# Reshaping a minibinder's interface with a bacterial DNA helicase

The target was a DNA 3'-5' helicase from Gammaproteobacteria, possibly a single domain of the full protein, and the binder was a 70-residue design with three helices. All structures and outcomes described here are model predictions, not experimental results.

Target sequence: MPRVPVLRGDVPLKLAVPRIVALKPRVMQKSFGGNYDRKLFAKLRKLRKAIADEENIPPYVVFNDATLIEMAEQMPVSASEMLSVNGVGMRKLERFGKEFMALIRAHVDGDDEE

Starting binder: QNQSQDDLEELRYYDKFLDEAYENGLLDAEDEKEVDEVYDSDDDFEEQFEKMQKLFPEFKKKYAKVFLKR

A model of the two together, with the target as the first chain:
């Protein structure tokens, strides 16, 4: 039985990863644990630095690197998906979540010109 | 051992320390600057991680109460 979430009334829940790791987002299990998009991770780190400079707070107070790696892997684009990422709580989501979700959405859609 | 999994666990450890230290105001100004310089550098992420590996043992000693399970 295929485990792609769009089959047989299985709503595409997006929270259930198919058993088959997607071939095109490659298994690049280098560096830090699992299959995360290194280009997205680098973009998330740049956004974090920009927010930290603007808010005059340390970058790790915005989001930790482990959290950004999980974002680059899970690609959360909604508040509930973001909350499932370790290190993302209601407070950080409220303060910073919209910019991170927008960046991830743009990356996933392929229109990350900015 | 899988190197990338061990590194991720170590990274989560540093992350938990930094969260607790910031919330409790534990890092003094010099330590905050050291952490900020690591994060602000143009080093790639792996170089940043190596710098943190050298920095955190000293933090662990200095801030033992933060690292003790209570």
């Amino acid at each position: 039985m295929p485990r792609v979430p769009v089959l047989r009334g299985d709503v595409p829940l997006k929270l259930a990863v198919p058993r088959i790791v997607a071939l095109k987002p490659r298994v690049m299990q280098k560096s830090f644990g699992g299959n995360y998009d290194r280009k997205l991770f680098a973009k998330l780190r740049k956004l974090r630095k920009a927010i930290a400079d603007e808010e005059n707070i340390p970058p790790y107070v915005v989001f930790n690197d482990a959290t950004l790696i999980e974002m680059a892997e899970q690609m959360p684009v909604s508040a509930s998906e973001m909350l499932s990422v370790n290190g993302v709580g209601m407070r950080k989501l409220e303060r910073f979540g919209k910019e991170f979700m927008a960046l991830i959405r743009a990356h996933v859609d392929g229109d990350d010109e900015e | 051992q899988n190197q990338s999994q061990d590194d991720l666990e170590e990274l989560r450890y540093y992350d938990k320390f930094l969260d607790e230290a910031y919330e409790n105001g534990l890092l003094d100004a010099e330590d905050e600057k050291e952490v900020d310089e690591v994060y602000d550098s143009d080093d790639d992420f792996e170089e940043q991680f190596e710098k943190m590996q050298k920095l955190f043992p000293e933090f662990k000693k200095k801030y033992a109460k933060v690292f003790l399970k209570r």

At the start, the binder's first helix ran from the target's Phe32 loop past Asn64, Asp65 and Ala66 to a patch formed by Pro58, Pro59, Tyr60 and Val61. Its second helix also rested on that patch, while its third lay against the target's Phe32, Phe41, Arg45, Asp65 and Ile69. Each variant was built on the best design so far, called the reference, and compared with it. All changes were made in the binder.

## Around the target's Asp65

As a result of changing aspartate 15 to glutamate, predicted affinity increased. Binder Asp15 had lain against target Asn64 and hydrogen bonded to the backbone of Ala66. The longer Glu15 kept those contacts and also reached the backbone of Asp65, which may have outweighed the nearby like charge. The binder shifted too, loosening its hold around target Phe32 while its Tyr39 gained contacts with target Arg48 and Asp65. This variant became the reference.

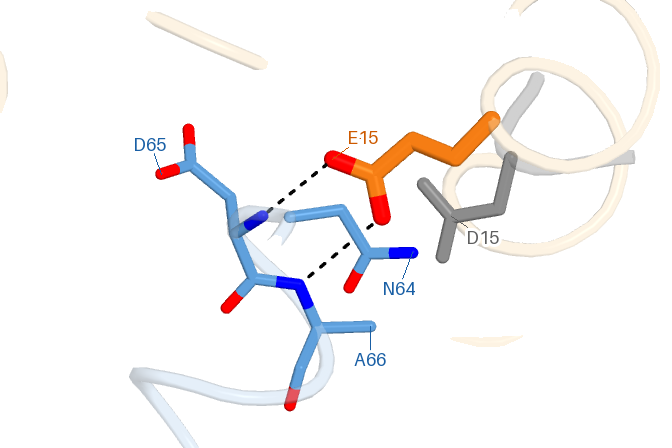
Aspartate 15 to glutamate near target Asn64, Asp65 and Ala66, with the old binder laid onto the new pose, the old side chain gray, the new one orange and target residues blue. Only one of the repeated predictions is pictured each time, with dashes for its possible hydrogen bonds; some don't hold up in repeat predictions, and the text doesn't count them.

Once glutamine 48 to isoleucine was introduced, the modelled interaction strengthened greatly. Binder Gln48 had hydrogen bonded to target Asp65, whereas Ile48 nestled against target Phe41 and Arg45. An aromatic ring and the hydrocarbon stem of an arginine make good partners for a nonpolar side chain, and covering them was probably worth more than a polar bond that competes with water. Ile48 was carried forward alongside Glu15.

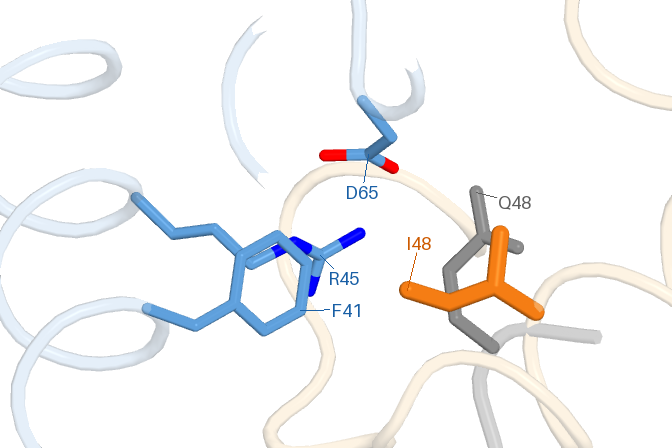
Glutamine 48 to isoleucine, with target Phe41, Arg45 and Asp65.

## The Tyr60 patch and the binder's ends

For leucine 18 to phenylalanine, predicted binding was lower. Both side chains rested on target Tyr60, and binder Tyr39 even gained backbone hydrogen bonds, so the contacts did not explain the decline. The rigid ring may simply have fitted less well. Leu18 stayed.

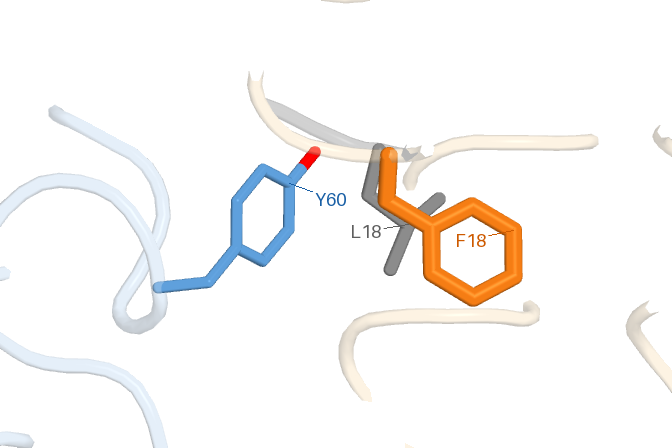
Leucine 18 to phenylalanine, beside target Tyr60.

Changing aspartate 6 to glutamate and arginine 70 to glutamine rendered the binder neither more nor less potent in the prediction. Neither position held a lasting contact with the target before or after. Binder Gln5 picked up a hydrogen bond to the backbone of target Phe32 without apparent benefit, and the reference stood.

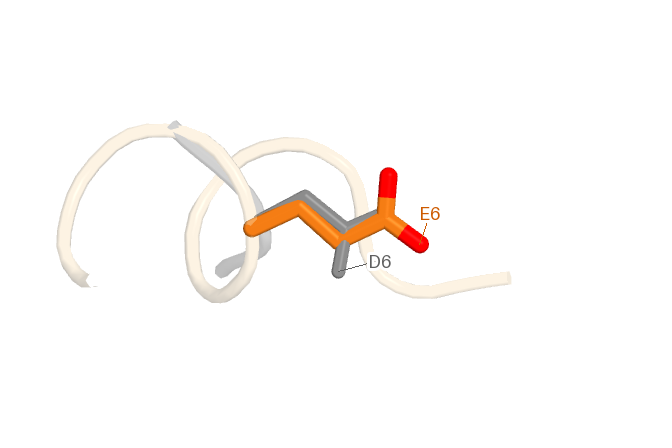
Aspartate 6 to glutamate, with no target residue near enough to draw.

What leucine 18 to phenylalanine and tyrosine 39 to histidine together did to computed binding was weaken it sharply. This time binder Phe18 lost touch with target Tyr60. His39 kept Tyr39's contacts with target Arg48, Pro59 and Tyr60 and made hydrogen bonds to Arg45, Arg48 and Asp65. Since Phe18 alone had cost less, histidine probably added to the loss despite those bonds. Neither change was kept.

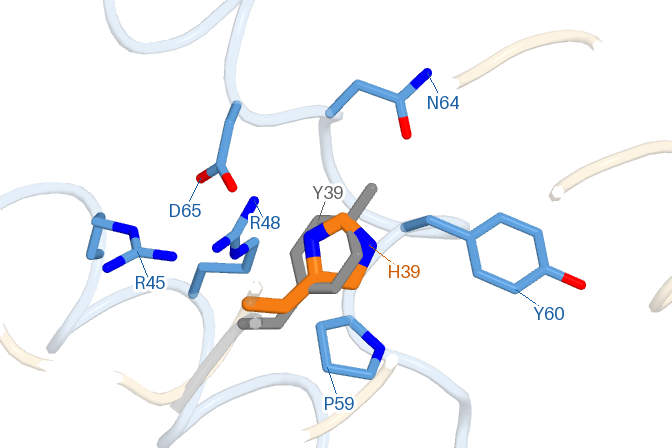
Tyrosine 39 to histidine, among target Arg45, Arg48, Pro59, Tyr60, Asn64 and Asp65.

## The binder's loop and the target's arginines

The variant with serine 41 to glutamate and aspartate 44 to glycine had far lower predicted affinity than the reference. Binder Ser41 had hydrogen bonded to target Arg45, and Asp44 had formed a salt bridge with target Arg38. The variant could not be placed on the target with confidence, so its contacts were unknown. Glycine cannot make that bridge and may have loosened the loop, but either change could have been responsible. Both were dropped.

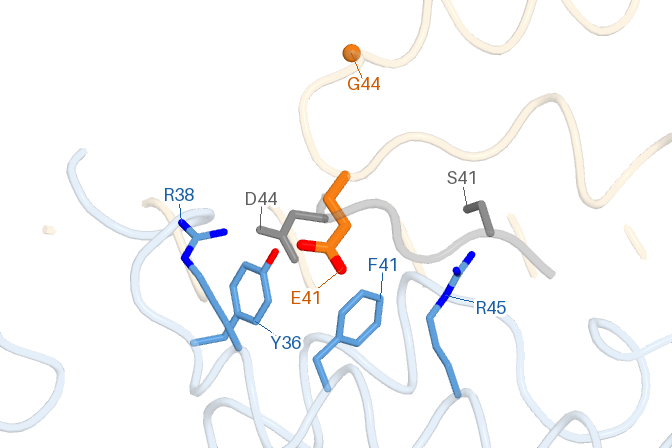
Serine 41 to glutamate and aspartate 44 to glycine, laid onto the reference pose near target Tyr36, Arg38, Phe41 and Arg45.

As a result of valine 38 to alanine and aspartate 44 to phenylalanine, modelled affinity fell steeply. Binder Ala38 preserved the backbone hydrogen bond to target Arg45. Phe44 lay against target Arg38 and Phe41 but had no charge for the salt bridge, and the pose moved. Losing that bridge was a plausible cause, though the smaller side chain at 38 could also have mattered. The pair was discarded.

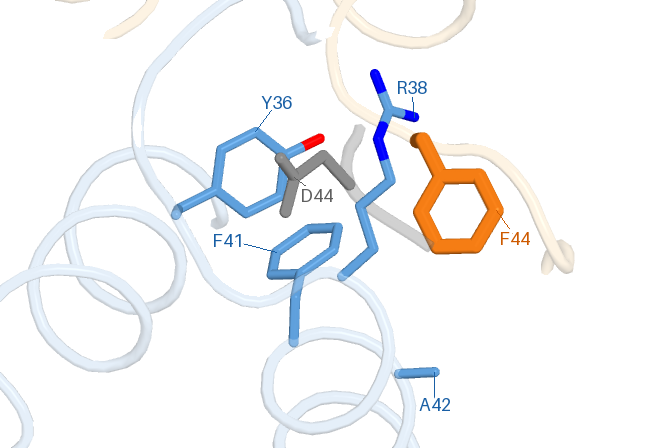
Aspartate 44 to phenylalanine, with target Tyr36, Arg38, Phe41 and Ala42.

Once leucine 18 to isoleucine and aspartate 42 to proline were introduced, the predicted interaction weakened greatly. Binder Ile18 still met target Tyr60. Where Asp42 had only grazed target Arg45, Pro42 made a backbone hydrogen bond to it, and Asp43 gained a salt bridge there. However, the binder's Ser41 lost a hydrogen bond to Arg45, and its Asp40 no longer rested on target Lys49. Proline may have reshaped the loop, or isoleucine may have fitted poorly. The reference remained.

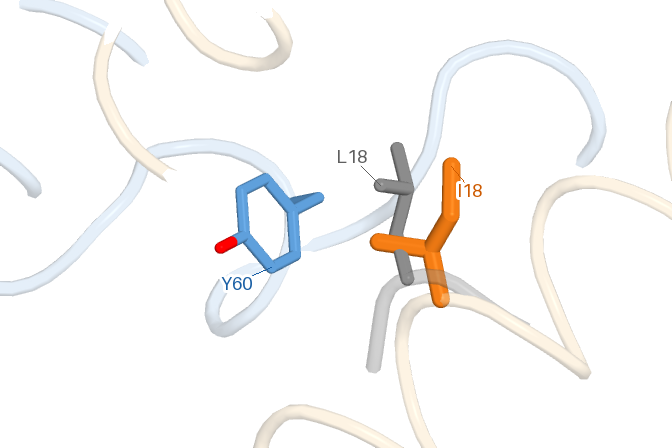
Leucine 18 to isoleucine, beside target Tyr60.

## Nonpolar surfaces across the site

For phenylalanine 45 to isoleucine, computed binding was lower. Binder Phe45 had lain against target Tyr36 and Ile69, with a backbone hydrogen bond to Tyr36. Ile45 also reached target Phe32 and Phe41, but that bond disappeared, as did binder Leu8's contact with Ile69. Touching more residues need not mean fitting them more snugly, and the broad ring probably filled this space better. Phe45 was retained.

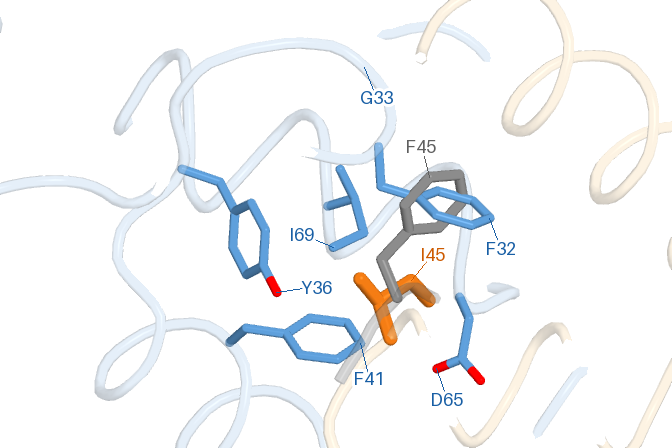
Phenylalanine 45 to isoleucine, among target Phe32, Gly33, Tyr36, Phe41, Asp65 and Ile69.

Tyrosine 22 to tryptophan left the binder about as potent as before in the model. Binder Trp22 covered target Pro58, Tyr60 and Val61 as tyrosine had, and extended to Ile57. Either aromatic side chain seemed adequate for this patch, and the reference kept Tyr22.

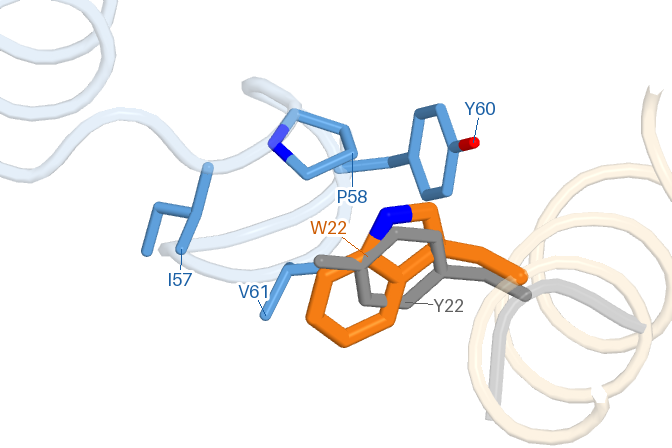
Tyrosine 22 to tryptophan, with target Ile57, Pro58, Tyr60 and Val61.

What aspartate 43 to tryptophan and isoleucine 48 to asparagine did to predicted binding was weaken it severely. Binder position 43 only brushed the target with either residue. Asn48 gave up isoleucine's contact with target Phe41 and scarcely reached Arg45. This agreed with the earlier preference for a nonpolar residue at 48, although tryptophan may have shared the blame. Neither was adopted.

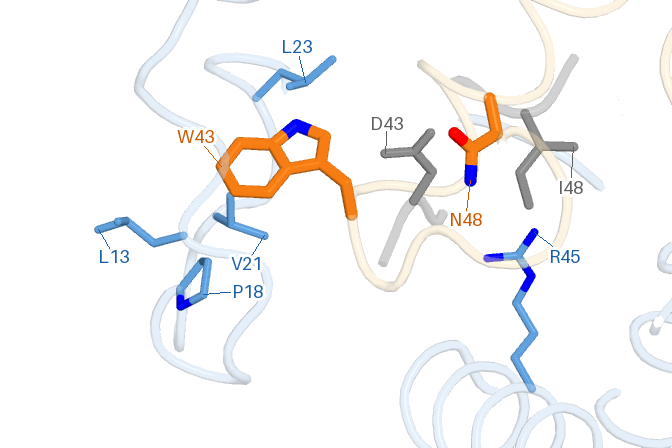
Aspartate 43 to tryptophan and isoleucine 48 to asparagine, with the old binder laid onto the new pose and target Leu13, Pro18, Val21, Leu23 and Arg45 drawn.

The tyrosine 22 to arginine variant had much lower modelled affinity than the reference. Binder Arg22 touched target Tyr60 but no longer Pro58 or Val61. The binder's Leu18 and Val35 also came away from Tyr60, and its Asp40 from target Lys49. A flexible, charged side chain apparently could not support this cluster as either aromatic residue had. Tyr22 stayed.

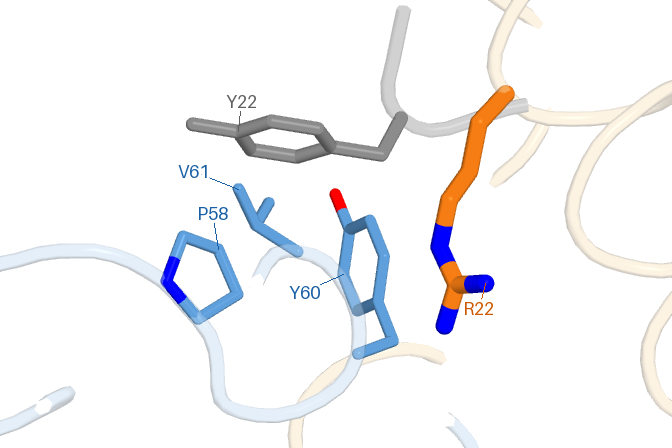
Tyrosine 22 to arginine, with target Pro58, Tyr60 and Val61.

As a result of leucine 18 to lysine, predicted affinity dropped sharply. Binder Leu18 had rested on target Tyr60, whereas Lys18 found no stable partner and the pose shifted. Burying a charge against this largely nonpolar patch would likely be costly. The change was rejected.

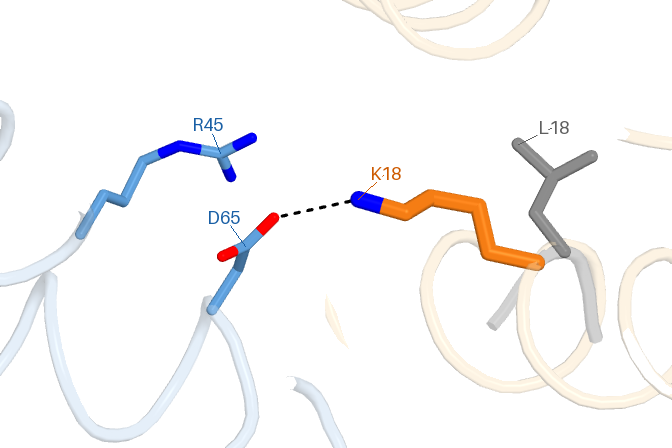
Leucine 18 to lysine, with the old binder laid onto the new pose and target Arg45 and Asp65 drawn.

## The rim of the interface

Once serine 4 to phenylalanine and valine 35 to isoleucine were introduced, the computed interaction strengthened. Binder Ser4 had only skimmed the target's loop, but Phe4 settled onto Gly33, Gly34 and Tyr36, where the glycines leave backbone exposed for a flat ring. Ile35 met target Tyr60 as valine had. Binder Asp44 gained a hydrogen bond to Tyr36, while Phe45 lost its own. Phe4 made the more visible difference, but neither change was tested alone. Both entered the reference.

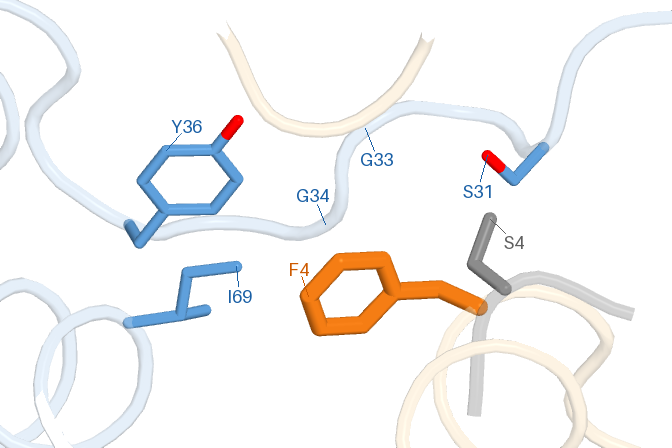
Serine 4 to phenylalanine, with the old binder laid onto the new pose, near target Ser31, Gly33, Gly34, Tyr36 and Ile69.

For glutamine 5 to arginine, predicted binding was steady. Binder Gln5 had hardly reached target Glu73, and Arg5 formed a salt bridge with it. Charge pairs at an interface's edge often gain little because water already stabilizes both partners, which may have applied here. The reference was unchanged.

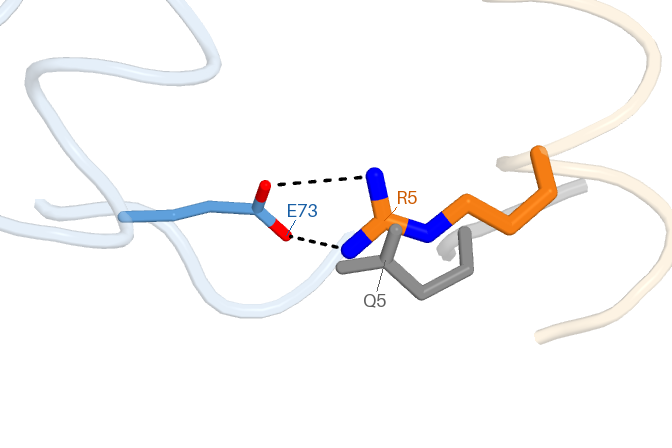
Glutamine 5 to arginine, beside target Glu73.

Aspartate 36 to histidine with aspartate 42 to proline rendered the binder less potent in the prediction. Binder position 36 lost a faint contact with target Pro59, and Pro42 only brushed target Arg45. As in the earlier proline variant, binder Ser41 lost a hydrogen bond to Arg45, and here Asp44 also parted from target Tyr36. This suggested a disturbed loop, although removing negative charge near a basic surface could also have hurt. Both aspartates were kept.

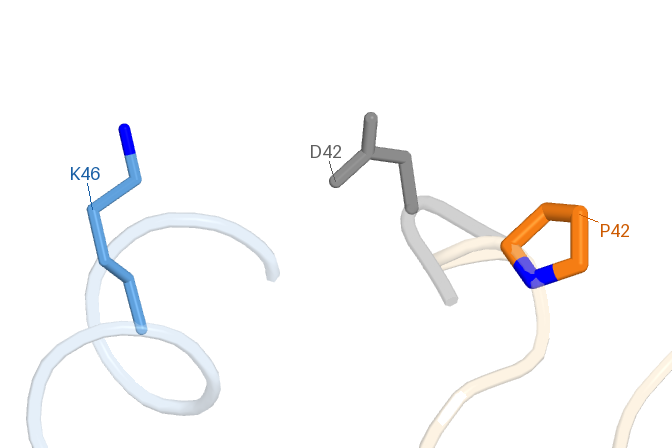
Aspartate 42 to proline, beside target Lys46.

## The Pro59 region and the binder's third helix

What leucine 18 to tyrosine and tyrosine 39 to leucine did to modelled binding was weaken it greatly. Binder Tyr18 still lay on target Tyr60. Leu39 kept target Pro59 and Tyr60 but fell short of Arg48 and Asp65, which tyrosine had also covered. Both the shorter reach at 39 and the bulk at 18 may have contributed. The reference stood.

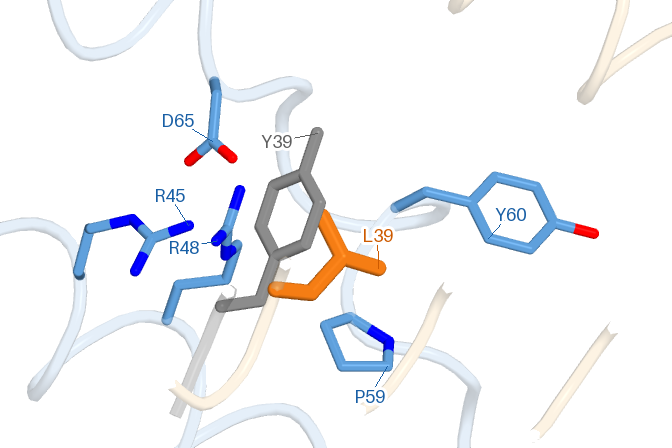
Tyrosine 39 to leucine, with target Arg45, Arg48, Pro59, Tyr60 and Asp65.

The variant with tyrosine 39 to histidine alone had lower predicted affinity than the reference. Binder His39 still touched target Arg48, Pro59 and Tyr60 and added a backbone hydrogen bond to Arg48, but both it and binder Glu15 lost their packing against target Asp65. Tyrosine's larger ring seemed to fill this site better than histidine or leucine, and it was retained.

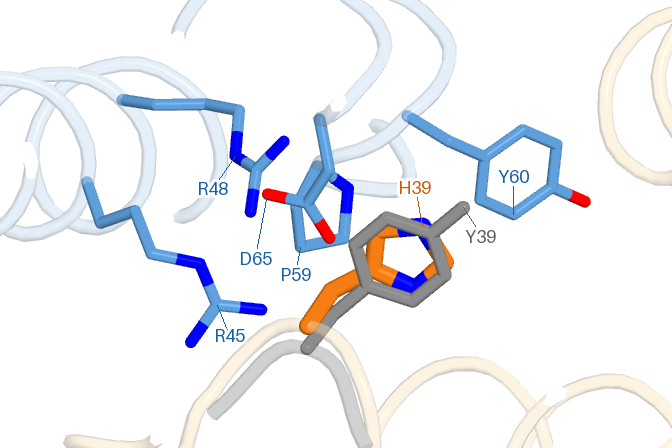
Tyrosine 39 to histidine, with target Arg45, Arg48, Pro59, Tyr60 and Asp65.

As a result of glutamine 53 to arginine, computed affinity held. Neither side chain made a lasting contact with the target. Binder Phe45 regained its backbone hydrogen bond to target Tyr36 with no evident effect, and the change was not carried forward.

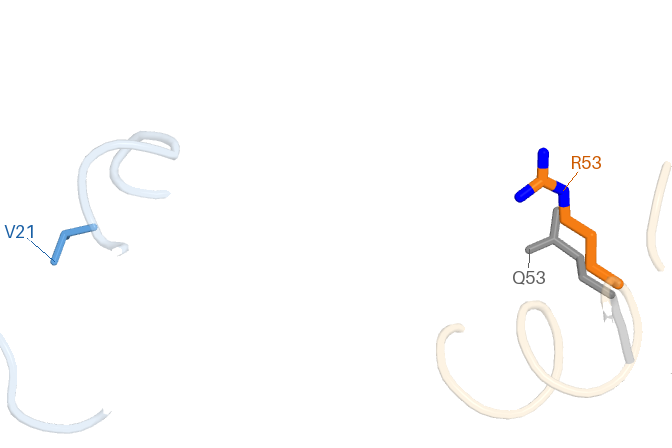
Glutamine 53 to arginine, with target Val21.

## What the target favors

The best design combined serine 4 to phenylalanine, aspartate 15 to glutamate, valine 35 to isoleucine and glutamine 48 to isoleucine. It was predicted to bind far better than the starting design, with a confidently modelled interface.

Final binder: QNQFQDDLEELRYYEKFLDEAYENGLLDAEDEKEIDEVYDSDDDFEEIFEKMQKLFPEFKKKYAKVFLKR

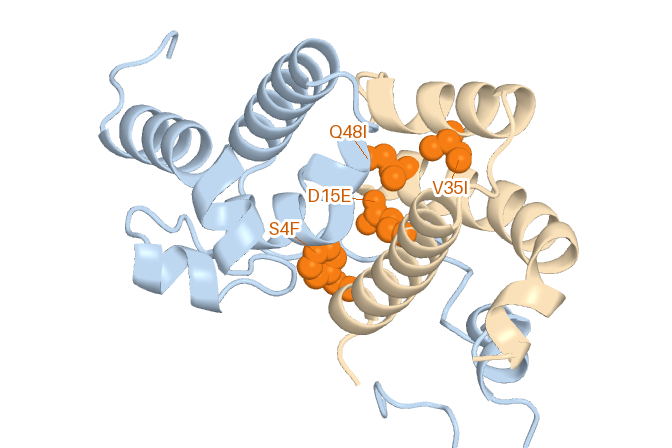
The final complex, with the target pale blue, the binder pale orange and the side chains that differ from the start shown as orange spheres.

The predictions favored well-fitted nonpolar side chains at two patches. Around the target's Pro58 to Val61, the binder did best with leucine at 18, tyrosine or tryptophan at 22 and tyrosine at 39, with Ile35 alongside. Across the target's Tyr36, Phe41, Arg45 and Ile69, the preferred binder residues were phenylalanine at 45 and isoleucine at 48, the source of the largest predicted gain. Binder Phe4, favored together with Ile35, extended this cover onto the target's glycine loop.

Polar contacts complemented these patches. The predictions preferred glutamate at binder position 15, reaching the backbone of target Asp65 and Ala66. They also favored leaving the binder's acidic loop region intact, with Asp40 facing target Lys49, Ser41 bonded to Arg45, and Asp44 and Glu46 paired with Arg38. The binder's Leu8 and Leu11 on target Ala66, and its Arg12 bridging to Glu70, belonged to the interface but were never varied.

The predictions argued against positive charge at binder positions 18 and 22, an aromatic ring at 18, smaller side chains at 39 and 45, and a polar residue at 48. Variants that placed proline at 42 or replaced Asp44 also fared poorly, though always with a second change present. Changes at the rim or off the interface, at binder positions 5, 6, 53 and 70, offered no predicted gain.